# Editing a minibinder against an acyl carrier protein

The target is an acyl carrier protein from Planctomycetota.

Target sequence: MEATRVSDENLEEGVIAIVSDQLNVPVEEITKESSFIDDLKADSLDLVELVMEFEDRFEVTIPDEDYEKIKTVGDAISYIKEKSGNA

Starting binder sequence: SREERELLRLIEERAREMEEYIEYLRRNYLNPREYERVRRAHSRFVNRLTRIVRERGGRSFEEKREHIIETFRRFGRALYEVFVLPAILAAQ

Predicted structure:
């Protein structure tokens, strides 16, 4: 029984849970296409906090120049997969 | 180590400067809920930076130093963009 297996789906679920908690948006309203700013109404402070939560939860480093690359939930998932070696 | 203490001192210095800025914002731009939000965010990233200082095999001293400086700069810019800039534009 592998209900706790770490997989691409668990990573995606983890990212969505962080976004849901930080932005006060139900998980069912969040998709990979959801824009942090336009769809989820994140402001610049939310984005700083989200990036730090991603770094902490997934033990990755996100340099300043890469913050602009993370505009949607899908962008965040893809970035974390690449940096964590969970491709 | 000497490098570790230097980085911790840098964090402490920048955190003190940011606390002064946050107090200025509290007086001029923030309601109580916004203030609590800002204080919580500040505390969280200071704690994370402190943990990063102790990392081994990861970032070099210069990379850690740059990351600390950039994190405080980014946080300060976000506070300006969220709380100060809109208030200035609305006053026109």
């Amino acid at each position: 029984m592998e209900a706790t297996r770490v997989s691409d789906e668990n990573l995606e679920e983890g990212v969505i849970a962080i976004v849901s908690d930080q932005l006060n948006v139900p998980v069912e309203e969040i998709t990979k296409e959801s824009s942090f700013i336009d769809d989820l109404k994140a402001d610049s402070l939310d984005l700083v906090e989200l990036v730090m939560e991603f770094e902490d939860r997934f033990e990755v480093t996100i340099p300043d120049e890469d913050y602009e690359k993370i505009k949607t939930v899908g962008d965040a998932i893809s970035y974390i997969k690449e940096k964590s070696g969970n491709a | 180590s000497r490098e570790e203490r230097e980085l911790l001192r840098l964090i402490e210095e920048r955190a003190r400067e940011m606390e002064e800025y946050i107090e200025y914002l509290r007086r001029n731009y923030l309601n109580p809920r916004e203030y609590e939000r800002v204080r919580r965010a500040h505390s969280r990233f200071v704690n994370r930076l402190t943990r990063i200082v102790r990392e081994r095999g990861g970032r070099s001293f210069e990379e850690k130093r740059e990351h600390i400086i950039e994190t405080f700069r980014r946080f300060g810019r976000a506070l300006y963009e969220v709380f100060v800039l809109p208030a200035i534009l609305a006053a026109q």

Every structure and binding outcome described here is computed rather than measured.

## Trial 1: V82R

In the starting binder, our first template, Val82 on helix 3 rests against the target's Asp43 and Ser44. Arginine here ranks worse. It forms a salt bridge to Asp43 but leaves Ser44, so the charge pair may not repay the loss of valine's compact fit.

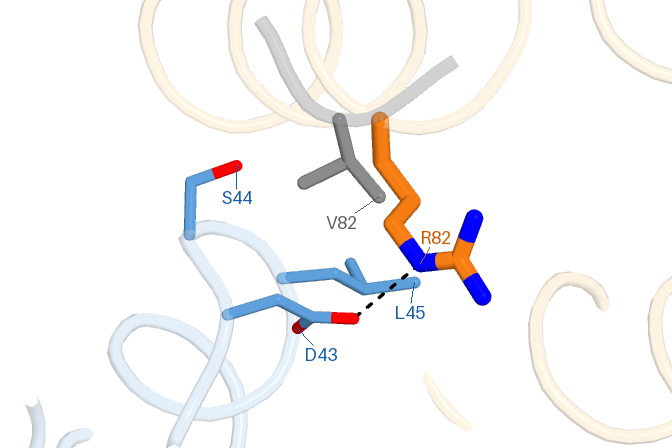
V82R beside target Asp43, Ser44 and Leu45, with the old side chain gray, the new one orange and target residues blue. Dashes in these pictures mark polar contacts in a single prediction; only those that persist from model to model count as bonds in the text.

## Trial 2: A41V/R48E

On binder helix 2, Ala41 grazes target Leu45 and Glu49, while Arg48 lies against target Asp56. The pair ranks about level with the template, which stays. Val41 makes fuller contact with Leu45 and Glu49, but Glu48 brings a negative charge near Asp56. Better packing and repulsion may cancel.

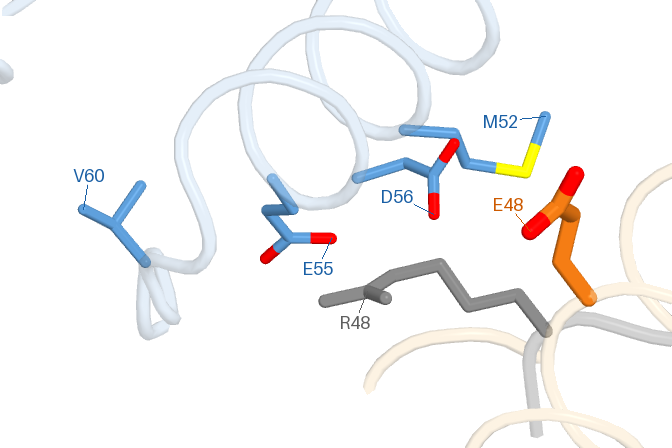
R48E with target Met52, Glu55, Asp56 and Val60.

## Trial 3: R51H/E81L

Binder Arg51, on helix 2, pairs with target Asp56, and Glu81, on helix 3, hydrogen-bonds to target Ser44. The variant is expected to be a weaker binder. Neither replacement holds a steady contact, so lost polar interactions are a plausible cause, though the edits cannot be separated.

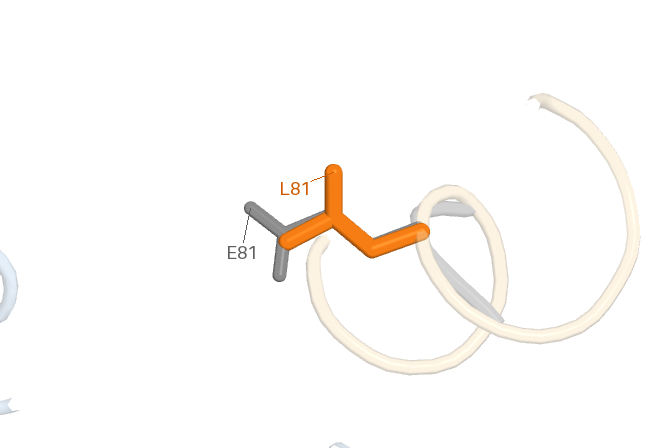
E81L, with the old binder laid onto the new pose and no target residue near enough to draw.

## Trial 4: R44L/V82R

Arg44 on binder helix 2 forms a salt bridge with target Glu53, and Val82 touches target Asp43 and Ser44. These edits are predicted to destabilize the complex greatly. Arg82 again pairs with Asp43, while Leu44 hardly reaches Glu53. Since V82R alone costs less, the extra penalty probably reflects losing Arg44's charge.

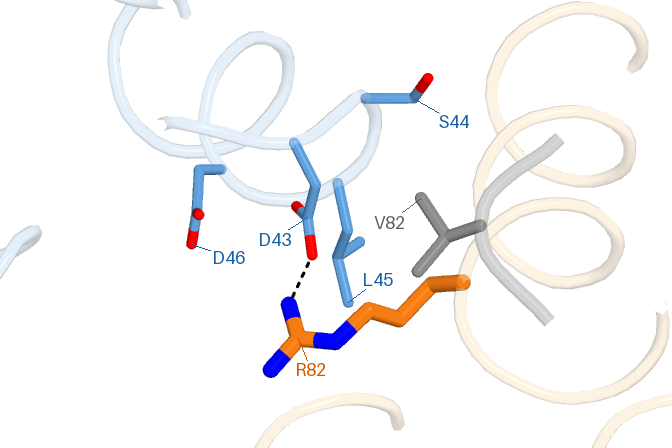
V82R near target Asp43, Ser44, Leu45 and Asp46.

## Trial 5: A78N/F83Y

On binder helix 3, Ala78 sits against target Ser44 and Leu45, and Phe83 brushes that same leucine. The result ranks far worse. The variant cannot be placed reliably on the target, so contacts offer no explanation. Asparagine may be too large and polar for alanine's spot, but that is a guess.

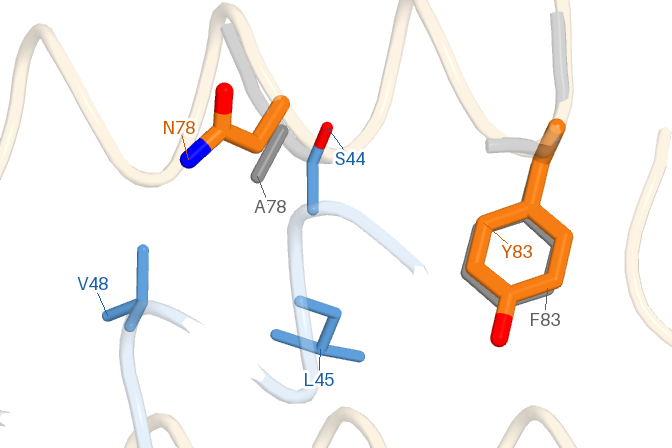
A78N/F83Y laid onto the template's pose, with target Ser44, Leu45 and Val48.

## Trial 6: A78V/L79S

Binder Ala78 and its neighbor Leu79 both touch target Leu45, with Ala78 also meeting Ser44. Changing them together is predicted to destabilize the complex. Val78 keeps alanine's partners and adds target Val48, whereas Ser79 has no lasting contact. Crowding by valine or lost hydrophobic cover could be responsible.

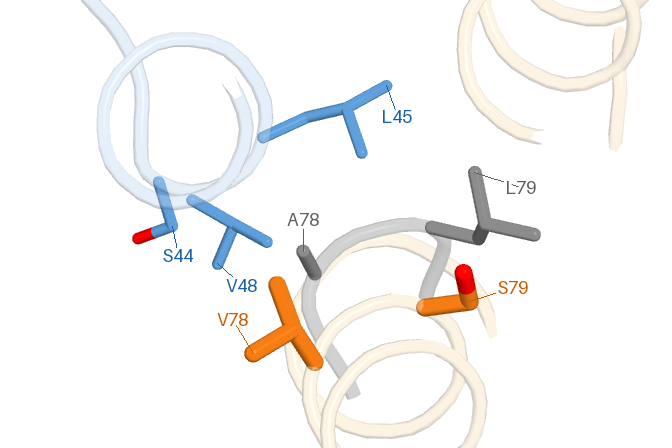
A78V/L79S facing target Ser44, Leu45 and Val48.

## Trial 7: R37H

From binder helix 2, Arg37 forms salt bridges with target Asp43 and Asp46 and leans on Leu45. With histidine, the design is expected to be a much weaker binder. His37 retains Leu45 and hydrogen-bonds to target Glu49, but the bridges vanish, as does binder Arg51's to target Asp56. A shorter, mostly neutral side chain seems a poor match for these aspartates.

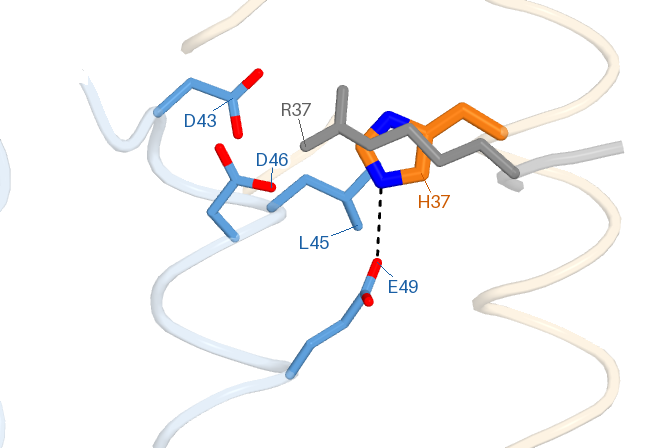
R37H among target Asp43, Leu45, Asp46 and Glu49.

## Trial 8: R48H

Binder Arg48 lies against target Asp56 without forming a salt bridge. Histidine ranks better, and this variant becomes the template. His48 contacts target Met52, Glu55 and Asp56 and hydrogen-bonds to the acids, although binder Thr71 loses Met52. The compact ring apparently fits this stretch of target helix better than a long, flexible chain.

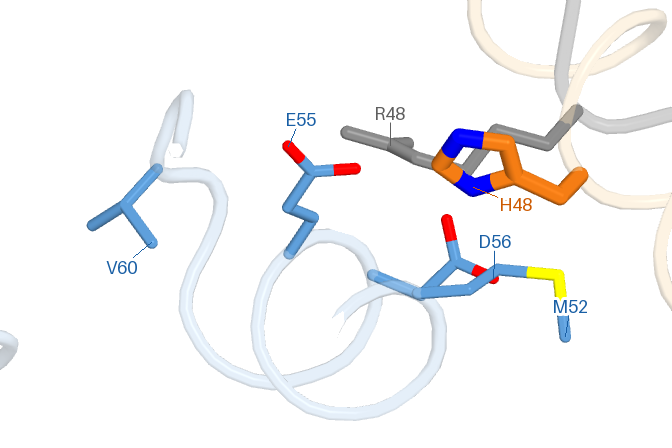
R48H beside target Met52, Glu55, Asp56 and Val60.

## Trial 9: R37G/R74N

Binder Arg37 bridges target Asp43 and Asp46. Arg74, on binder helix 3, touches target Val48, pairs with Asp64 and hydrogen-bonds to Tyr67. Replacing both is predicted to destabilize the complex severely. Gly37 makes no stable contact, while Asn74 hydrogen-bonds to Asp64 and Tyr67. The lost salt bridges are a likely cause, and glycine may also loosen helix 2.

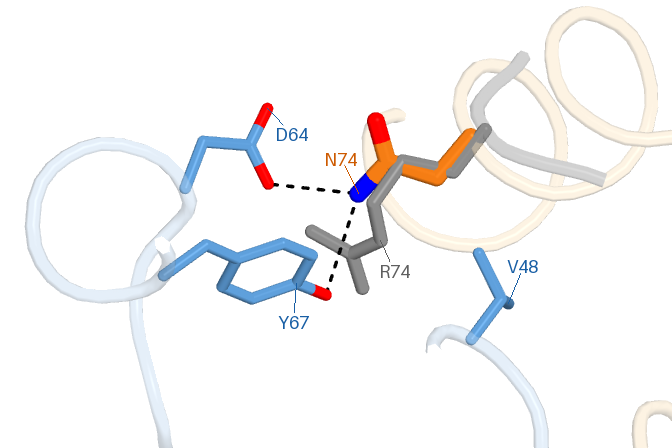
R74N with target Val48, Asp64 and Tyr67.

## Trial 10: R37V/R51K

Both binder arginines engage target aspartates: Arg37 meets Asp43 and Asp46, and Arg51 meets Asp56. This combination ranks far worse. Val37 only skims target Leu45, and Lys51, though still positive, scarcely reaches Asp56. Leaving those acids without close partners probably explains the drop.

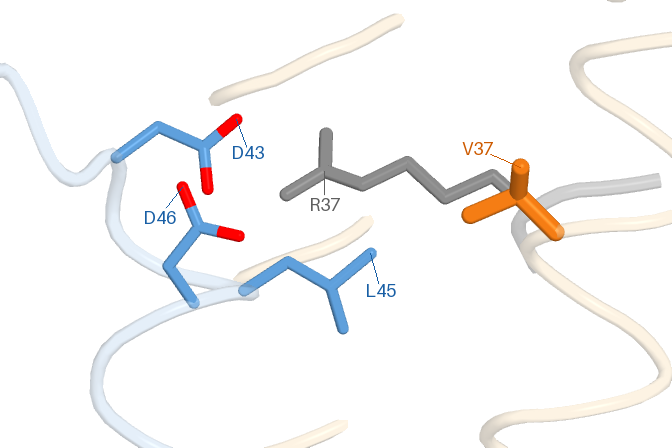
R37V near target Asp43, Leu45 and Asp46.

## Trial 11: R59L/E70S

Arg59, in a binder loop, hydrogen-bonds to target Thr61, and Glu70 on helix 3 sits near target Asp64, a like charge. The variant is expected to be a stronger binder and takes over as the template. Leu59 and Ser70 make only glancing contact, but binder Arg56 now reaches target Glu59 and the Glu55 backbone, and binder His67 hydrogen-bonds to Glu55. Relief of repulsion is a reasonable inference, although neither edit is tested alone.

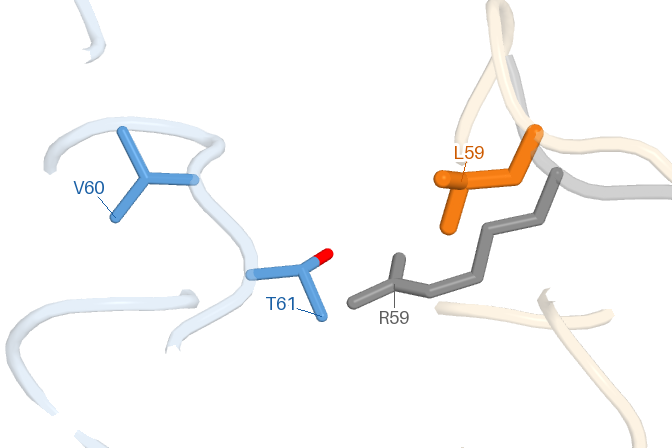
R59L next to target Val60 and Thr61.

## Trial 12: R37H/H48F

Binder Arg37 still pairs with target Asp43 and Asp46, while His48 hydrogen-bonds to target Glu55 and Asp56. The ranking hardly moves, and the template is retained. His37 bonds to target Glu49, and Phe48 covers target Met52, Glu55 and Asp56 without hydrogen bonds. The contacts do not explain why R37H, so costly earlier, is tolerated here.

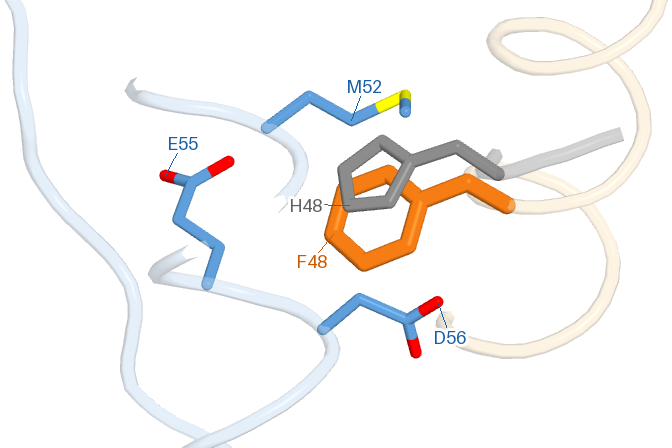
H48F against target Met52, Glu55 and Asp56.

## Trial 13: F45L/R74A

Phe45 on binder helix 2 now contacts target Val48, Glu49 and Met52, and binder Arg74 pairs with target Asp64 and touches Tyr67. Together the edits are predicted to stabilize the complex, and both enter the template. Binder Leu45 keeps Met52, Ala74 keeps Tyr67, and binder Ser70 gains hydrogen bonds to Asp64's side chain and backbone. Smaller residues may let the helices settle more comfortably, with each edit's share unknown.

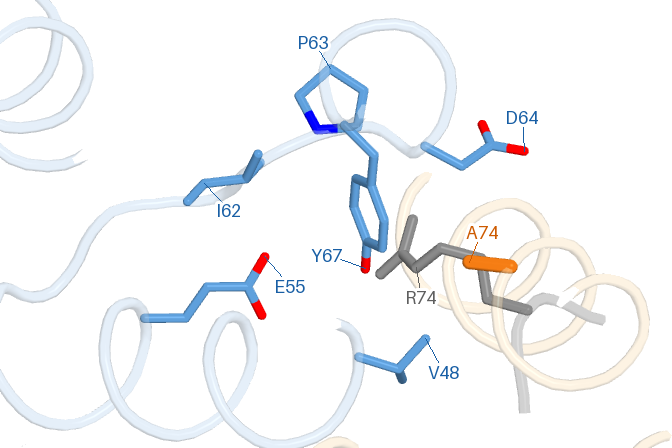
R74A with nearby target residues, including Val48, Asp64 and Tyr67.

## Trial 14: V82H

Binder Val82 remains against target Asp43 and Ser44. Histidine leaves predicted binding about the same and is not adopted. His82 hydrogen-bonds to Asp43, while target Ser44 trades its bond with binder Glu81 for one with binder Ala78's backbone. This looks like an even exchange.

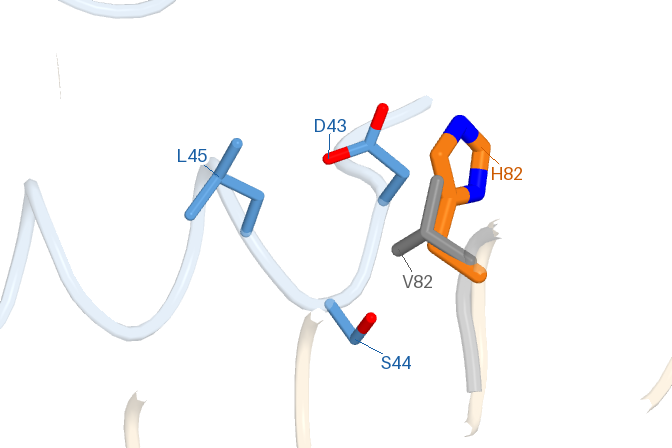
V82H beside target Asp43, Ser44 and Leu45.

## Trial 15: R51L/R56H

Binder Arg51 pairs with target Asp56, and Arg56, in the binder's loop, bonds to the target backbone at Glu55 and Val60. The variant ranks alongside the template without replacing it. Leu51 nearly loses Asp56, His56 bonds to target Glu59's backbone, and binder Arg44 settles against target Met52 and Glu53. Those gains may offset the missing bridge.

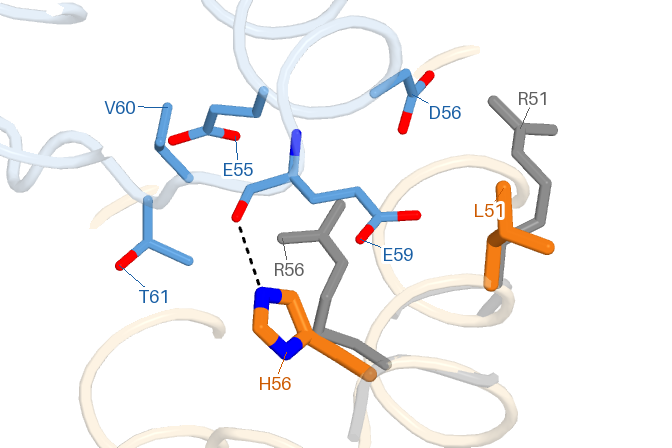
R51L/R56H with target Glu55, Asp56, Glu59, Val60 and Thr61.

## Trial 16: E81R

Binder Glu81 touches and hydrogen-bonds to target Ser44. Reversing its charge has little effect on the complex's predicted stability, so glutamate stays. Arg81 touches Ser44 without the hydrogen bond, suggesting that this bond contributes little.

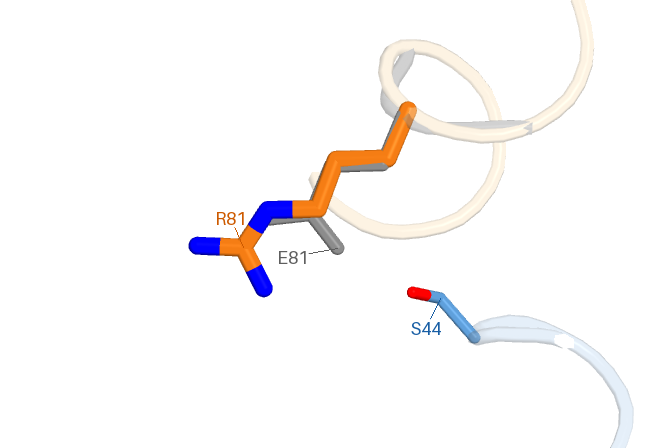
E81R next to target Ser44.

## Trial 17: H48L/E81M

Binder His48 hydrogen-bonds to target Glu55 and Asp56, as Glu81 does to target Ser44. The variant is expected to bind about as well, and the template holds. Leu48 lies against target Met52, Glu55 and Asp56, while Met81 just brushes Ser44. As with phenylalanine, fit at position 48 may matter more than hydrogen bonding.

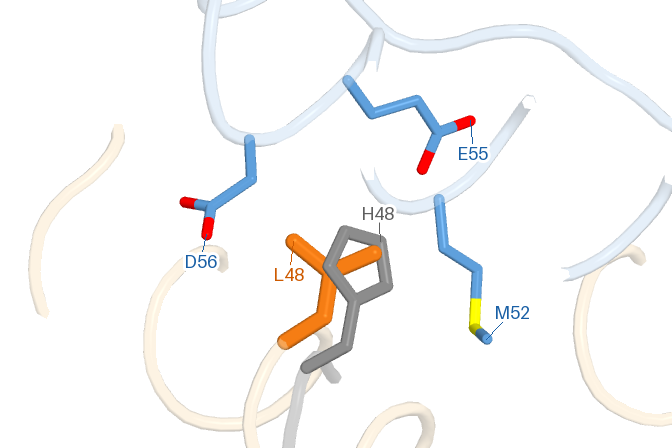
H48L facing target Met52, Glu55 and Asp56.

## Trial 18: L79S

Binder Leu79 rests on target Leu45. Serine ranks about the same and is not carried forward. Ser79 keeps only a marginal contact, so this packing seems dispensable here. That hints at A78V as the problem in trial 6, although the template has changed since.

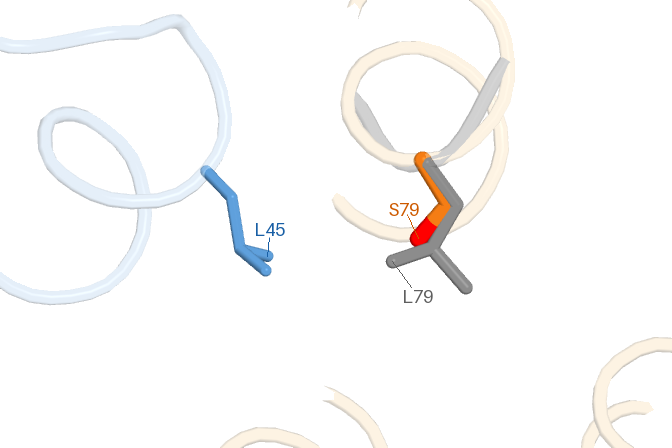
L79S near target Leu45.

## The final design and what the target wants

The best design comes from trial 13, carries F45L/R48H/R59L/E70S/R74A and ranks far better than the start, with a confidently predicted interface.

Final sequence: SREERELLRLIEERAREMEEYIEYLRRNYLNPREYERVRRAHSRLVNHLTRIVRERGGLSFEEKREHIISTFRAFGRALYEVFVLPAILAAQ

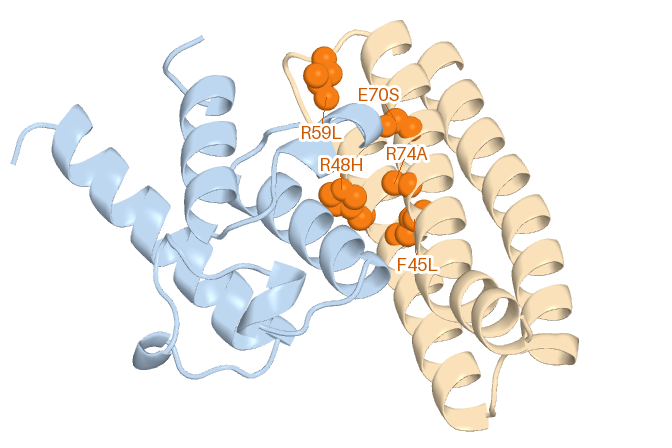
The final complex, with the target pale blue, the binder pale orange and side chains that differ from the start as orange spheres.

The predictions favor arginines on binder helix 2 that reach the target's acids: Arg37 for Asp43 and Asp46, and Arg44 for Glu49 (initially Glu53). Binder Arg51, paired with target Asp56, appears more replaceable. Around target Met52, they favor binder Leu45 and His48, with hydrophobic alternatives at 48 tolerated in paired edits.

On helix 3, they favor small side chains: Ser70 at target Asp64, Ala74 on target Tyr67, and Ala78 against target Ser44 and Leu45. Binder Arg73 and Arg77 supply the salt bridges to Asp64, Phe75 covers target Leu45, and positions 79 and 81 are forgiving in the final template.

The predictions argue against removing binder Arg37 or Arg44 and against arginine at 82. More tentatively, they discourage enlarging Ala78 or placing acidic side chains beside target Asp56 and Asp64.